# Editing a minibinder against a bacterial dTTP/UTP pyrophosphatase

The target is a bacterial dTTP/UTP pyrophosphatase, an enzyme that hydrolyses these nucleoside triphosphates.

Target sequence: MKQHCTVILGSSSPRRKELLQAWGIDCEIMVPVEGEMLDDGDPVATVEAIAKSKMASLQRLENHVYITADTIVHADGRLLGKPSSVEHAREMIAFLSGRRHVVSTAFVVAGVGEVLRTVHTQVWMQEIPGSWINMYLERASFFDKAGGYGIQEHAGVFVEKVEGSLTNVIGLPMLELMQSLEAVGAISF

The starting minibinder, 67 residues long: SRTERAIEAAYQFYDAVANGGPSQEKQRLYREMLRNGMDQRTISKLYQAAFDRDKEAFDRLIEEHFQ

Backbone model:
């Protein structure tokens, strides 16, 4: 794999940077201004609008490729973003317990061309006793994760099944992202 | 002063990033730094220094920006 330009990750998510680095993609972080929440209730429209708003917040240079993304967890008509407190995270995990949910990530890749993609992954959670939720929240970093959990950071014990992109659950759907980076000329195989 | 508010927000941002605080608080502090004259590239470098817990690099970035 060859990289042909500077890649800027418009995200403060360490998981997203790690995913890119694992595939040999060197990137610099540029912290986006996060846009206002869209209040339309549609998970696809919401996550796409936020990824686009993050892209619009970046002060871009020529000959650079920029990536922004947004992830939302949703189940039974409810949208779950990042928790605002420990108690909010506890309530989110309790809601997801014993339930199937969808992790939806929209990303934008912008350079000479621009690509928007949205990827969905289904996740089945085990039933999780409240004391185990408390134990998880004492050990893990959860404030920067939609739904209050990170599958890579201890919460994997709670997951029964994943259908679709596992890297999407971690933070970025890496197959689709690499296809998009190739389409805009940022990388080649 | 505007400079004092920016520096105060920057060191609160250091703590929020290094300790894994709520994203809403990190964004509030980021917006405060922008509002008080810091550019996005400087704040992104401050973020990386805070994430790495590299206080010396963070302090140097602050000093360089405000000279």
């Amino acid at each position: 794999m060859k990289q042909h330009c500077t890649v800027i990750l418009g995200s403060s998510s360490p998981r997203r940077k790690e995913l890119l680095q694992a595939w040999g993609i060197d990137c610099e972080i540029m912290v986006p201004v996060e846009g206002e929440m869209l209040d339309d209730g549609d998970p696809v429209a919401t996550v796409e609008a936020i990824a686009k708003s993050k892209m619009a917040s970046l002060q871009r240079l020529e000959n650079h490729v920029y990536i922004t993304a947004d992830t939302i967890v949703h189940a039974d008509g409810r949208l779950l973003g990042k928790p605002s407190s420990v108690e909010h995270a506890r309530e989110m995990i309790a809601f997801l317990s014993g339930r199937r949910h969808v992790v939806s990530t929209a990303f934008v890749v912008a350079g000479v061309g621009e690509v928007l993609r949205t990827v969905h992954t289904q996740v089945w959670m085990q039933e999780i006793p409240g004391s185990w939720i408390n134990m998880y929240l004492e050990r893990a970093s959860f404030f920067d994760k939609a739904g209050g959990y990170g599958i890579q950071e201890h919460a994997g014990v709670f997951v029964e099944k994943v259908e679709g992109s596992l890297t999407n659950v971690i933070g970025l759907p890496m197959l689709e992202l690499m296809q998009s980076l190739e389409a805009v000329g940022a990388i080649s195989f | 002063s505007r400079t004092e508010r920016a520096i105060e927000a920057a060191y609160q941002f250091y703590d929020a990033v290094a300790n894994g605080g709520p994203s809403q608080e990190k964004q509030r502090l980021y917006r405060e730094m922008l509002r008080n004259g810091m550019d996005q590239r400087t704040i992104s470098k401050l973020y990386q220094a805070a994430f790495d817990r590299d206080k010396e690099a963070f302090d140097r970035l602050i000093e360089e920006h405000f000279q």

The site centres on a target loop running from I29 to E34, which offers both nonpolar side chains and backbone groups available for hydrogen bonding. Around it lie target residues S12, P14, K17, S57 to Q59, K82 to S84 and F143. The binder meets this surface mainly through helices 2 and 3.

All structures and changes in binding described here are computed predictions, and none is a measurement.

## R31I/R41L

Binder R31, on helix 2, hydrogen-bonds to the backbone of target E34, while R41, on helix 3, grazes target M30 and Q59. Making both hydrophobic brings a large predicted loss against the start. The candidate cannot be placed reliably on the target. Losing the hydrogen bond may contribute, since an isoleucine side chain cannot donate one, but the two effects are not separated.

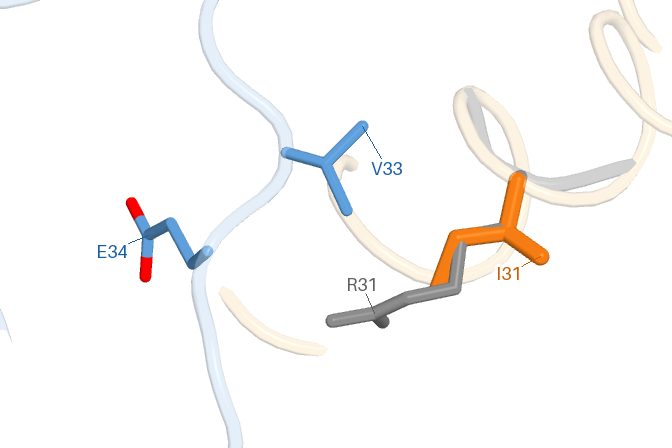
R31I overlaid on the earlier pose near target V33 and E34, with the old side chain gray, the new one orange and target residues blue. In every panel, a dashed line is a polar contact in that particular model; the discussion ignores those that don't recur across predictions.

## Q24M/R41I

Binder Q24, on helix 2, lies at the fringe of target S84, as R41 does beside target M30 and Q59. This candidate ranks lower, and the start remains the current lead. M24 finds no lasting partner and I41 stays peripheral, so the contacts do not explain the loss.

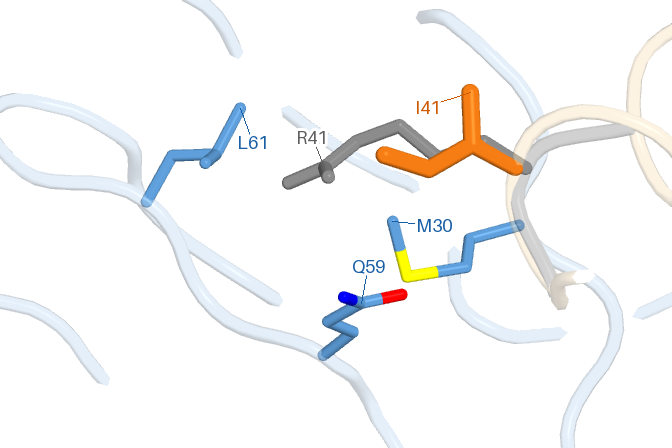
R41I beside target M30, Q59 and L61.

## S44M

On helix 3, binder S44 rests against target M30 and hydrogen-bonds to the backbone of target V31. Methionine is predicted to be severely damaging and is not kept. No dependable binding arrangement emerges. The longer side chain lacks a hydroxyl and probably has too little room so close to the target backbone.

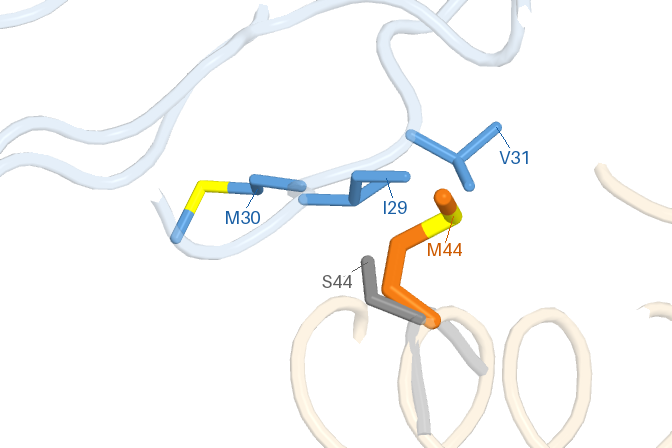
S44M overlaid on the earlier pose, with target I29, M30 and V31.

## R41L/S44Q

Leucine replaces the marginal binder R41, and glutamine replaces the serine bonded to target V31. The predicted effect is strongly negative, leaving the current lead unchanged. The candidate's placement is uncertain. Glutamine can form hydrogen bonds, so size may matter at position 44, although R41L could share the blame.

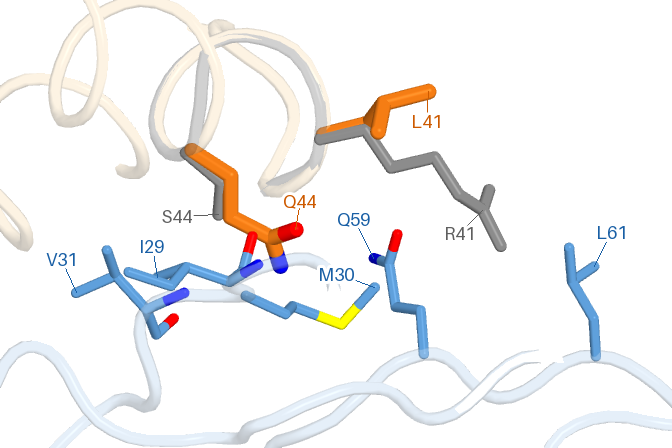
R41L/S44Q overlaid on the earlier pose, with target I29, M30, V31, Q59 and L61.

## R31K/F51Y

Binder R31 bonds to the backbone of target E34, and F51, on helix 3, lies against target P14. These conservative edits give a predicted gain, and the candidate becomes the current lead.

K31 keeps the backbone bond and adds packing against target V33, while Y51 preserves the proline contact. Lysine may fit well because its hydrocarbon stem can meet the valine while its amine reaches the backbone. Neither edit, however, is tested alone.

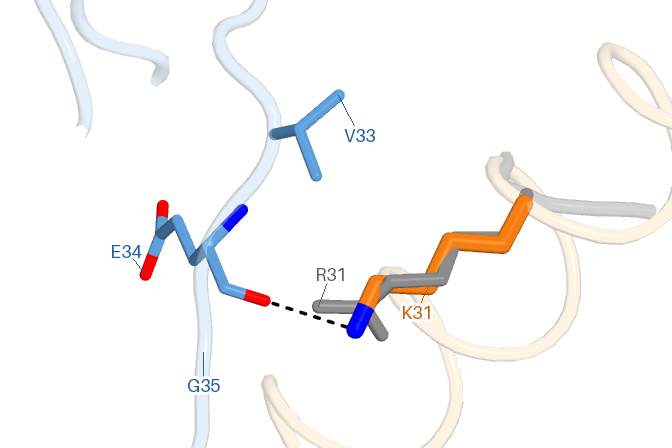
R31K beside target V33, E34 and G35.

## Q24H

In the current lead, binder Q24 brushes target K82, P83 and S84. Histidine is predicted to be tolerated, without advantage, and glutamine stays. The ring settles against target S84, a contact apparently too modest to matter.

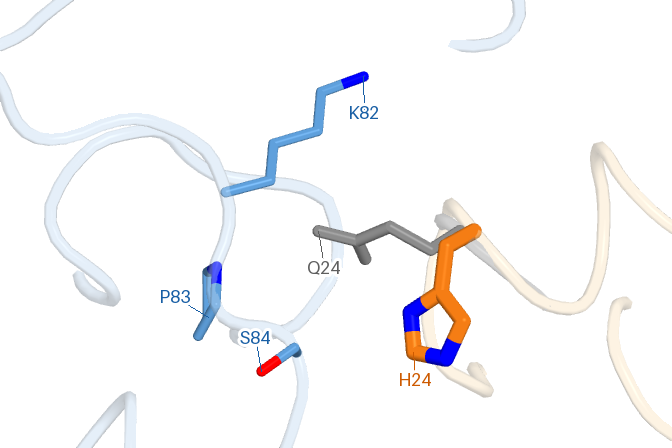
Q24H beside target K82, P83 and S84.

## Y30W/K31R

Binder Y30, on helix 2, covers target V31, P32 and V33 and bonds to the V31 backbone. Its neighbour K31 engages target V33 and E34. The candidate ranks far lower and is set aside, with no trustworthy pose to inspect. Arginine at position 31 is compatible with the starting interface, so suspicion falls on the bulky tryptophan, which may crowd the loop.

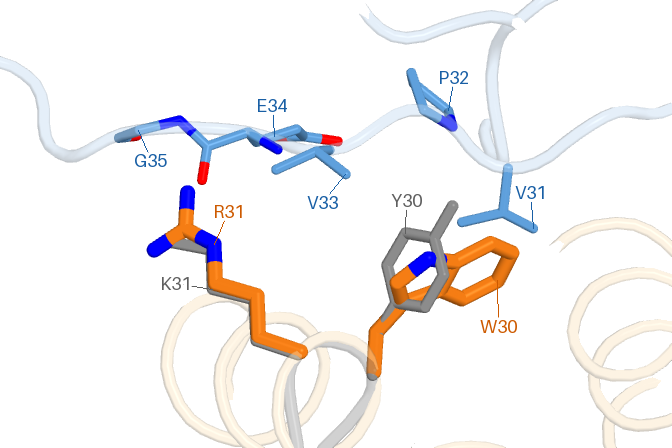
Y30W/K31R overlaid on the earlier pose, along target V31 to G35.

## Y30V

Valine replaces the same binder tyrosine, whose contacts span target V31 to V33. The predicted effect is positive, and Y30V joins the current lead.

V30 packs only against target V31, without the hydrogen bond. The reduced contact does not itself explain the gain. Taken with the tryptophan candidate, it suggests that a compact side chain lets helix 2 sit more comfortably against the loop.

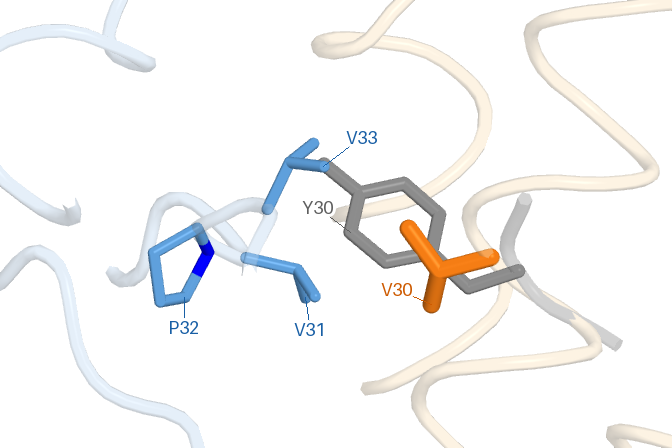
Y30V beside target V31, P32 and V33.

## S44E/Q48A

Binder S44 still bonds to the backbone of target V31, while Q48, a turn along helix 3, now only skims target K17 and I29. A large predicted loss follows, and neither edit is retained. The complex has no well-defined arrangement. Glutamate would bring bulk and charge close to the target backbone, consistent with the other enlargements of S44, though Q48A may also contribute.

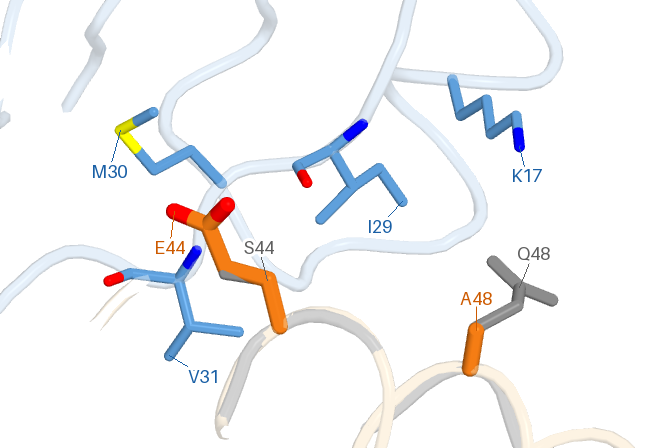
S44E/Q48A overlaid on the earlier pose, with target K17, I29, M30 and V31.

## S23H/Q48E

Binder S23, on helix 2, makes only faint contact with target K82, F143 and D144, as Q48 does with target K17 and I29. The pair is predicted to be advantageous, and both edits enter the current lead.

H23 hydrogen-bonds to target E34 and lies against both E34 and K82. Binder E48 forms a salt bridge with target K17 and packs against target I29. Elsewhere, binder Q27 loses its packing with target V33. The likely benefit is that two marginal positions acquire complementary polar partners, though the share of each is unknown.

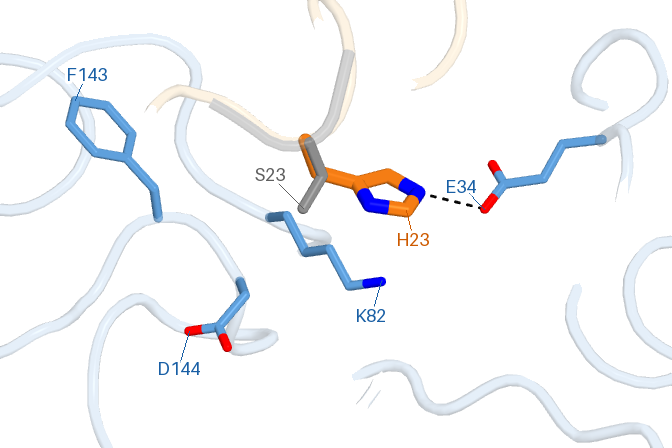
S23H among target E34, K82, F143 and D144.

## P22H/L34K

Binder P22, in the loop before helix 2, sits against target F143, and binder L34, within that helix, just reaches target V33. This candidate ranks far below the current lead and is dropped.

H22 retains the phenylalanine contact and bonds to the backbone of target S84, K34 grazes target V33 and S57, and binder H23 gains a bond to target K82. These added contacts leave the loss unexplained. Removing proline may loosen the binder loop, or lysine may be poorly suited beside the valine.

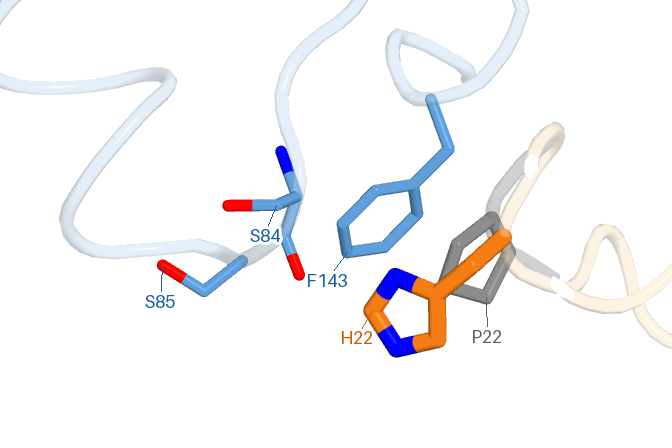
P22H beside target S84, S85 and F143.

## S1G/Q24H

The binder's N-terminal S1 has no stable target contact, whereas Q24 now bonds to the backbone of target K82 and rests on target S84. Predicted binding is essentially unchanged, so the current lead stands. G1 remains unengaged, and H24 keeps the packing without the bond, suggesting that this bond contributes little.

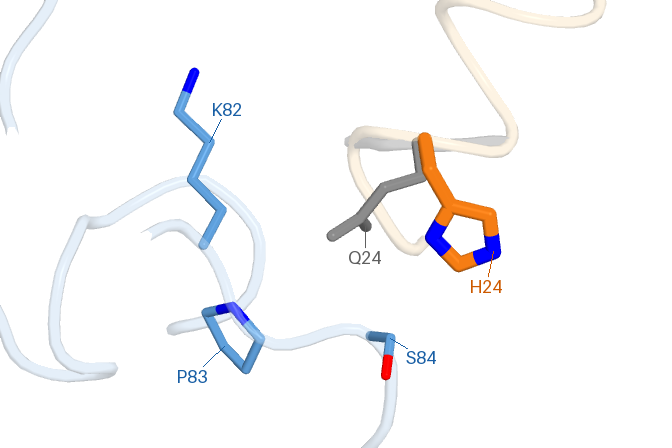
Q24H near target K82, P83 and S84.

## I43T

Binder I43, on helix 3, makes glancing contact with target V31. The candidate ranks about level with the current lead and is not adopted. Threonine touches the valine just as lightly, which probably explains why its smaller size and greater polarity matter little.

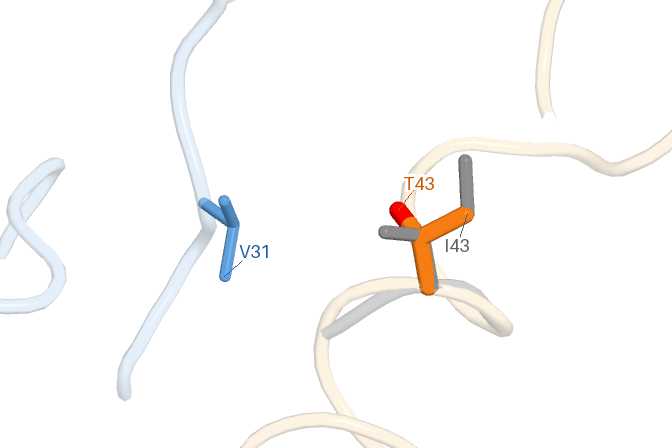
I43T beside target V31.

## R41V/Y51M

Binder R41 now has no persistent target partner, while Y51 covers target P14. The predicted effect is neutral, and neither edit is carried forward. V41 brushes target Q59, and M51 maintains the proline contact. That contact seems to need nonpolar surface more than an aromatic ring specifically.

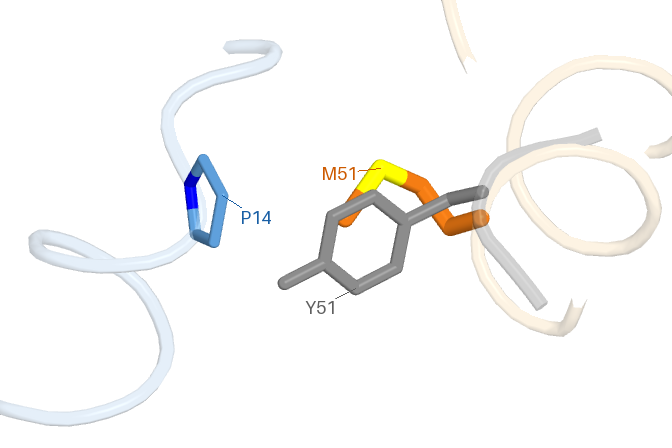
Y51M beside target P14.

## L34I/Y47F

Binder L34 lies at the edge of target V33. On helix 3, Y47 fits against target S12, I29 and V31 and bonds to the S12 backbone. The pair is predicted to be tolerated but does not displace the current lead. I34 remains peripheral, and F47 keeps the packing without the bond, implying that the ring matters more than its hydroxyl.

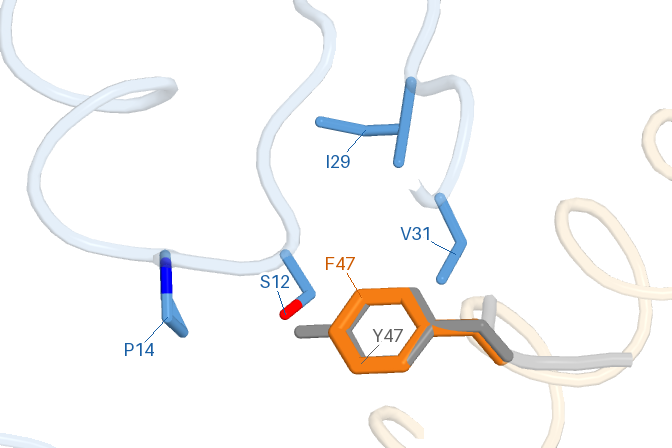
Y47F among target S12, P14, I29 and V31.

## The final design

The best design overall carries S23H/Y30V/R31K/Q48E/F51Y. It ranks far higher than the start in predicted binding, and its interface is modelled with confidence.

Final sequence: SRTERAIEAAYQFYDAVANGGPHQEKQRLVKEMLRNGMDQRTISKLYEAAYDRDKEAFDRLIEEHFQ

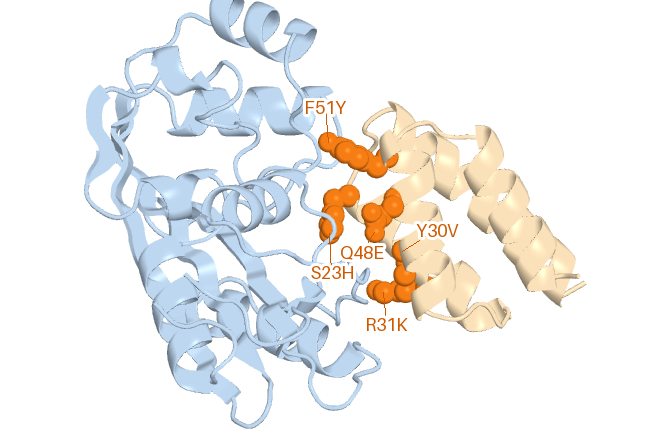
The final complex, with the target pale blue, the binder pale orange and side chains that differ from the start as orange spheres.

## What this target wants from a binder

The predictions favor polar side chains that reach the target backbone. Binder Q27 bonds to target P32 and E34, binder K31 to target E34, binder S44 to target V31, and binder Q40 to target V31, S57 and Q59. Q27 and Q40 are never edited, so their importance is inferred from contacts alone.

For packing, the models favor a compact hydrophobic residue at binder position 30 against target V31, a ring at 47 over target I29 and V31, and nonpolar surface at 51 against target P14. At the margins, binder H23 and E48 are favored together, facing target E34 and K17 respectively.

The predictions argue against enlarging binder S44, and against the combinations R31I/R41L, Y30W/K31R, P22H/L34K and, less strongly, Q24M/R41I. Extra hydrogen bonds are no guarantee of a predicted gain: a side chain's fit against the central target loop appears to matter more.